Student: The target is a cytoplasmic protein from Pseudomonas, or possibly one domain of it: MNHFDTELEKSLKTDNIHYERLPKKDEENLINKIQQKITFSGSQINWKILQNATDLSHIDKSLAFSEISEKLNSLGVQRVIFLGDSAIEYAYSIAIADLRRALDIFAEFPQHTYIFPEQLHWIACLAFEGHIDYADLPYDEA

The starting binder is a nanobody: EVQLVESGGGVVQPGGSLRLSCVASRISISNYYMAWYRQTPGNQRDWLATISNKGITEYADSVKGRFTVSRDNAKNTVYLQMNSLRPEDTALYYCRDLLRRYWGQGTLVTVSS

How does it sit?

Tutor: Numbering each chain sequentially, the binder's CDR1 and CDR3 meet the target helix carrying I31, N32 and Q35. Binder Y33, W47, T50 and E58 line the target loop from T39 to S43, while binder R96 forms a salt bridge with target D85 on another loop. All structures and outcomes here are computed predictions, with no assay behind them.

Student: Binder L99 packs against target I31, I34, Q35, F40 and Y114. How would predicted binding shift with the swap L99V?

Tutor: It would probably strengthen, making this the current lead. Valine keeps those contacts except Y114. Binder Y33 gains a backbone hydrogen bond to target Q35, and binder E58 bonds to target S41, although binder R100 loses its salt bridge with target E28. The smaller side chain may let the surfaces settle together.

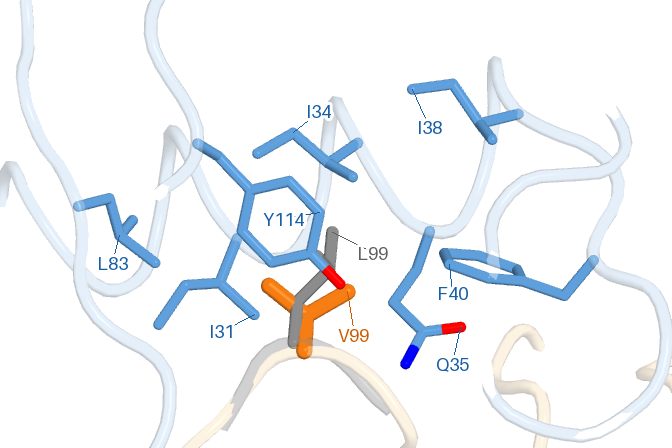
L99V near target I31, I34 and F40, with the old side chain gray, the new one orange and target residues blue. In every panel, a dashed line is a polar contact in that particular model; the description keeps to bonds found in a majority of the models.

Student: Binder Y32 touches target N32 and Q35, binder E58 bonds to target S41 and G42, and binder R101 lies against target D85, S86, I88 and E89. Does Y32L/E58D/R101H give better predicted affinity than the current lead?

Tutor: No, it is predicted to be about equal, so the lead stays. Leucine keeps only Q35, aspartate keeps only G42, and histidine bonds to target E27 and the E89 backbone. Gains and losses may cancel.

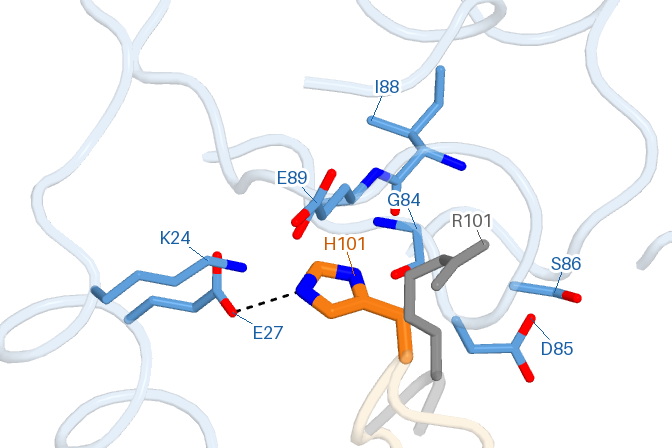
R101H near target E27, D85, S86 and E89.

Student: Binder R96 pairs with target D85, binder D97 bonds to target Q35, and binder V99 sits against target I31, I34, Q35 and F40. Is R96Y/D97W/V99Y a predicted improvement or regression?

Tutor: A large predicted regression. No reliable pose emerges. Three aromatics probably crowd the interface while sacrificing polar contacts, but no single swap can be blamed.

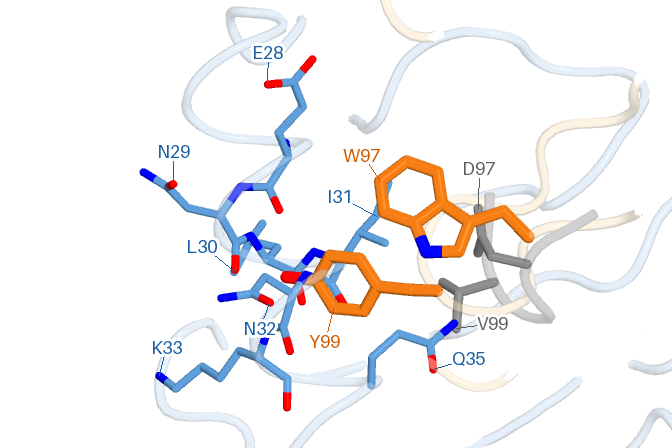
V99Y and D97W laid onto the earlier pose, near target I31, N32 and Q35.

Student: Binder E58 bonds to target S41 and the G42 backbone. Is E58Y expected to reduce the hold?

Tutor: Yes, the predicted hold is greatly reduced, and the binder's placement becomes uncertain. A bulky ring is probably a poor substitute for a carboxylate against this loop.

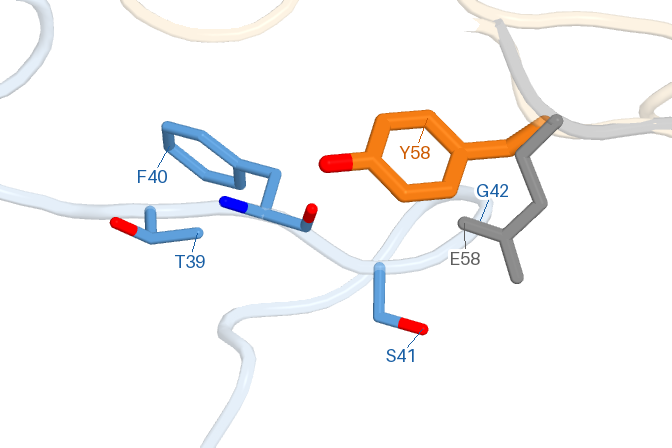
E58Y laid onto the earlier pose, near target S41 and G42.

Student: Binder Y33 rests on target T39 and F40, and its backbone bonds to target Q35. Would Y33N strengthen the modelled grip?

Tutor: No, it is predicted to weaken the grip. There is no dependable pose to inspect, but in this background asparagine may not make up for the ring's lost packing.

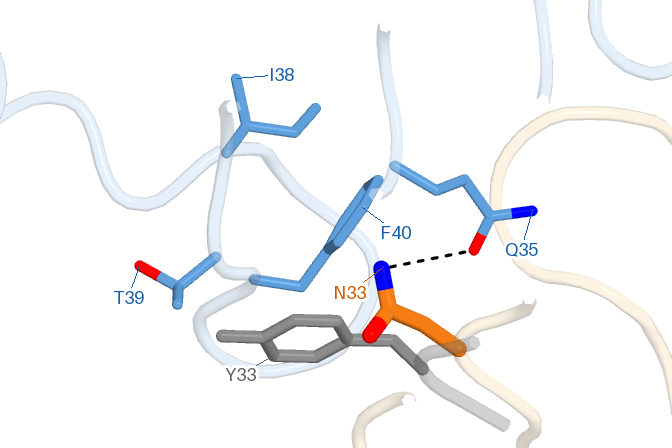
Y33N near target Q35, T39 and F40.

Student: The lead still has Y33 on target T39 and F40, E58 on target S41 and G42, and R101 along the target's D85 loop. How would predicted binding shift with Y33N/E58D/R101H?

Tutor: It would probably strengthen, and all three swaps join the current lead. Binder N33 bonds to target Q35 and the I38 and F40 backbones. Binder D58 bonds to the target's G42 backbone, and binder H101 to that of S86. Unchanged binder N53 gains bonds to target Q35, I38 and T39.

Y33N fared worse alone, and the other two brought no gain alongside Y32L, so the benefit seems to depend on the combination. Shorter side chains may together let the binder reach the target's backbone.

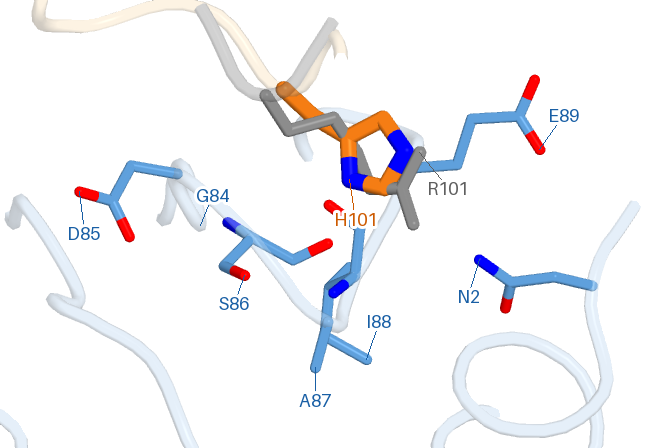
R101H near target D85, S86, I88 and E89.

Student: Binder N53 now bonds to target T39 and the Q35 and I38 backbones. Does N53D give better predicted affinity?

Tutor: No, far poorer predicted affinity, with no trustworthy pose. Aspartate has nearly the same shape but lacks the amide's hydrogen bond donor, so it probably puts a negative charge against backbone carbonyls.

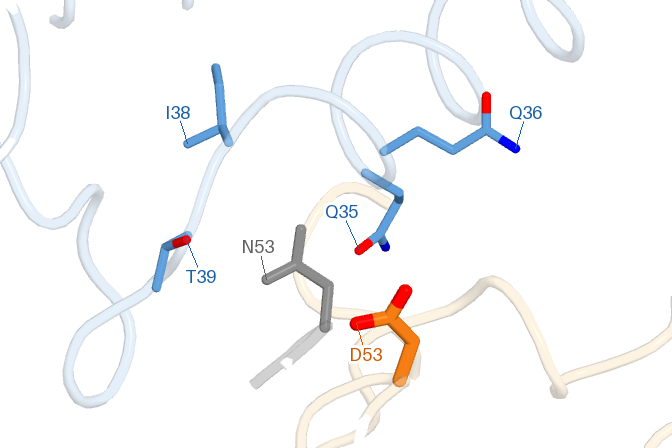
N53D near target Q35, I38 and T39.

Student: Binder Y32 bonds to target N32 and packs against it and Q35. Is Y32D a predicted improvement or regression?

Tutor: A large predicted regression, leaving the pose unresolved. Leucine was tolerated here in a combination, so this spot may need some nonpolar bulk. Aspartate offers little and could also be repelled by target E28.

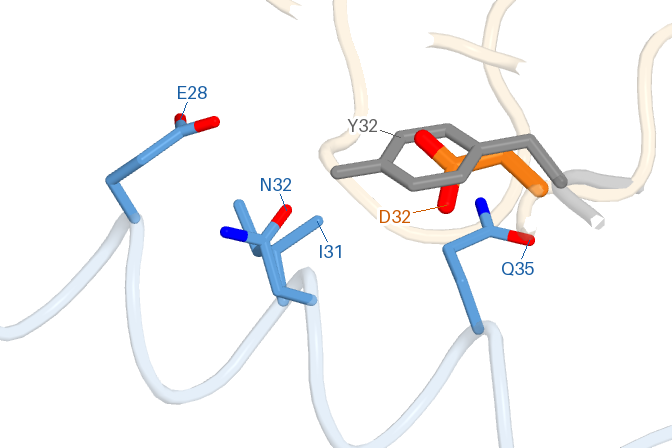
Y32D laid onto the earlier pose, near target E28, N32 and Q35.

Student: Binder D58 sits against target G42 and bonds to its backbone. Is going back with D58E expected to reduce the hold?

Tutor: Yes, the predicted hold drops sharply. Glutamate keeps the G42 bond and reaches target S41, but binder N33 loses its packing on target T39 and its bond to the F40 backbone. The extra methylene may disturb that network. Glutamate served beside binder Y33, so the preferred length seems to depend on the other residues.

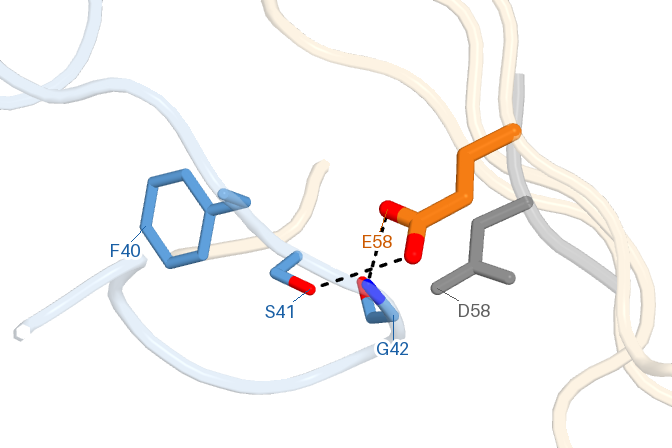
D58E near target F40, S41 and G42.

Student: Binder S52 only grazes target T39 and F40. Would S52Q strengthen the modelled grip?

Tutor: No, it is predicted to weaken the grip greatly. Glutamine packs against T39 and bonds to the F40 backbone, but binder N33 loses those same contacts, and binder N53 loses its bond to target I38. The longer side chain seems to compete with its neighbors, so a new contact can cost more than it adds.

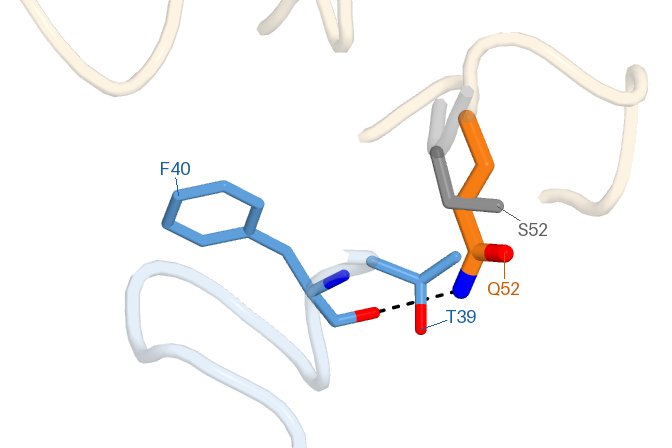
S52Q near target T39 and F40.

Student: Binder Y32 touches target N32 and Q35, binder T50 bonds to the target's G42 backbone, and binder H101 bonds to that of S86. How would predicted binding shift with Y32S/T50D/H101I?

Tutor: It would likely weaken a great deal, and no convincing pose appears. Losing a ring, adding a charge and putting a nonpolar group beside an acidic loop could each hurt; this trial cannot separate them.

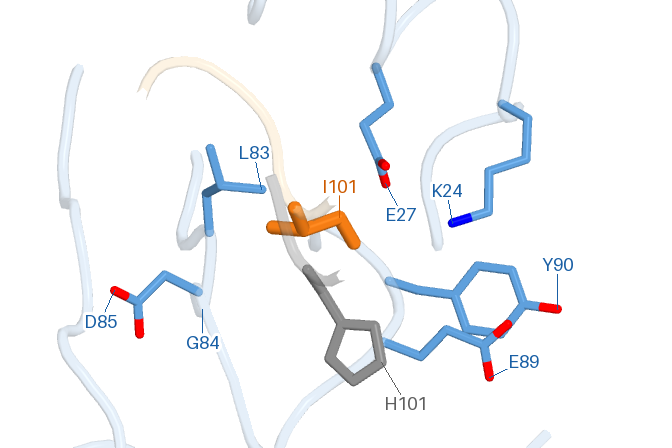
H101I laid onto the earlier pose, near target G84, D85 and E89.

Student: Take binder T50 alone, with its bond to target G42. Does T50W give better predicted affinity?

Tutor: No, much poorer predicted affinity, without a settled pose. Tryptophan removes the hydroxyl and is probably too large for a position so near the target's backbone.

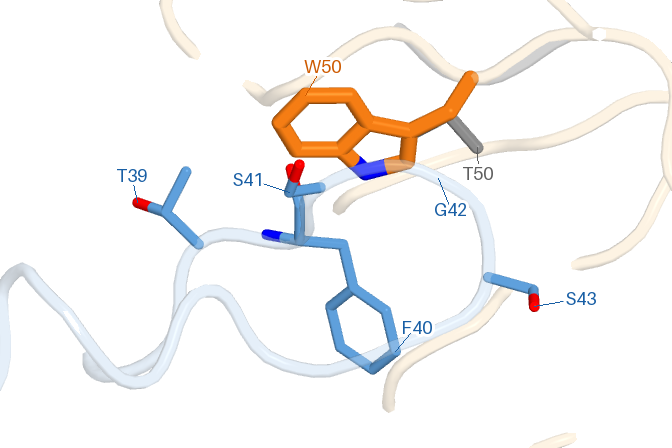
T50W laid onto the earlier pose, near target F40, S41 and G42.

Student: Binder L98 leans on target F40. Is L98Y a predicted improvement or regression?

Tutor: A large predicted regression, with the binding mode in doubt. Although aromatic rings can stack, this space may suit only a smaller, flexible nonpolar side chain.

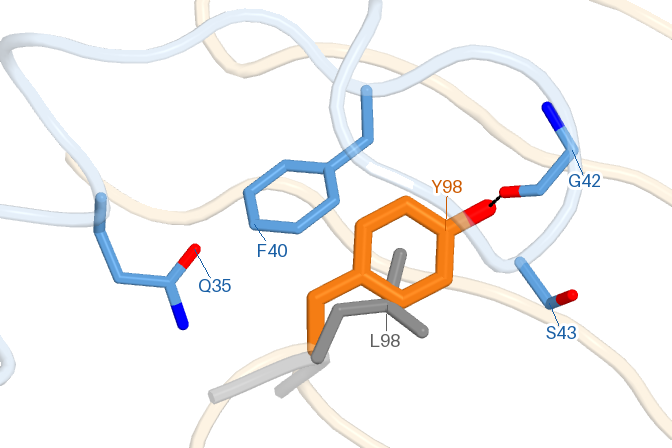
L98Y near target Q35, F40 and S43.

Student: Returning to binder D58 and its bond to target G42, is D58Q expected to reduce the hold?

Tutor: Yes, the predicted hold falls steeply, and no reliable pose remains. Glutamine is longer and uncharged. Glutamate kept the charge and also fared badly in this background, so length is the likelier shared problem.

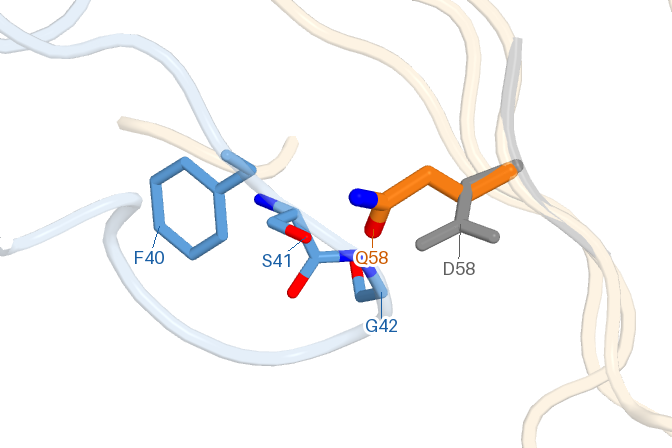
D58Q laid onto the earlier pose, near target S41 and G42.

Student: Binder K54 makes only glancing contact with target T39. Would K54L strengthen the modelled grip?

Tutor: Yes, it is predicted to strengthen binding and becomes the current lead. Leucine packs against T39, plausibly giving the threonine's methyl group a better nonpolar partner. Binder V99 regains contact with target I31, while a salt bridge between binder R100 and target E28, which had reappeared, is lost again.

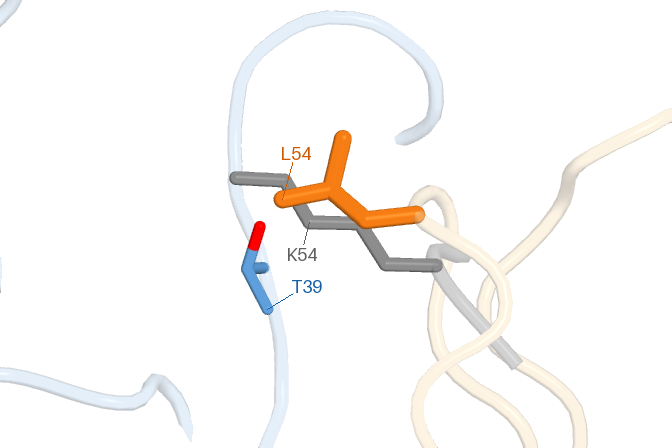
K54L beside target T39.

Student: Binder S30 bonds through its backbone to target Q36. How would predicted binding shift with S30V?

Tutor: It would likely weaken, so the lead stays. Valine has no consistent contact with the target. The lost bond came from the backbone, so the cause is unclear; a branched side chain may alter the loop's shape.

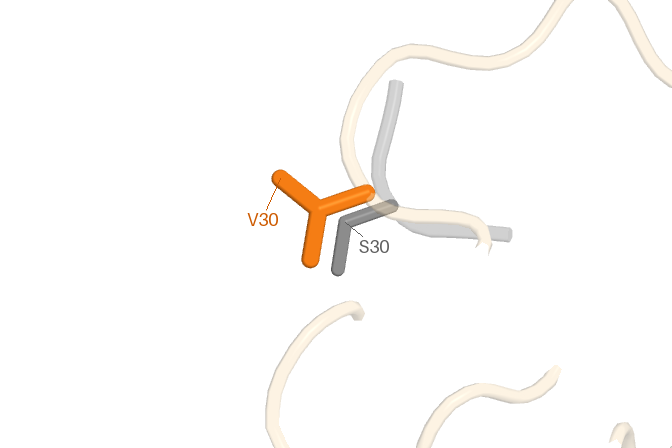
S30V, with no target residue close enough to be drawn.

Student: Which design is best overall?

Tutor: The one carrying Y33N/K54L/E58D/L99V/R101H. It is predicted to bind far better than the starting design, and its modelled interface is a confident one.

Its sequence is: EVQLVESGGGVVQPGGSLRLSCVASRISISNYNMAWYRQTPGNQRDWLATISNLGITDYADSVKGRFTVSRDNAKNTVYLQMNSLRPEDTALYYCRDLVRHYWGQGTLVTVSS

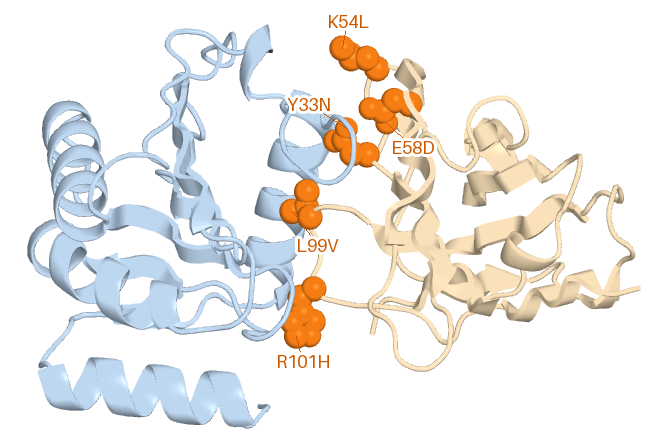
The whole final complex, with the target pale blue, the binder pale orange and side chains that differ from the start as orange spheres.

Student: What does this target want from a binder?

Tutor: The predictions favor a close fit along the target's Q35 to S43 stretch, much of it through hydrogen bonds to the backbone. On the binder, that means asparagine at 53, threonine at 50, a small serine at 52, and asparagine at 33 in company with D58 and H101.

They also favor moderately sized nonpolar side chains: binder V99 against target I31, I34 and F40, binder L98 against F40, and binder L54 against T39. Binder Y32 covers target N32 and Q35, and serine is preferred to valine at binder position 30. Binder R96 and H101 meet the target's acidic D85 to E89 loop, and binder D97 bonds to Q35, though none of those three was varied alone.

The predictions argue against large aromatics at binder positions 50, 58 and 98, aspartate at 32 or 53, and longer side chains at 52 or 58 once the N33 network is in place. They also favor judging swaps in combination, since one that hurts alone can belong in the best design.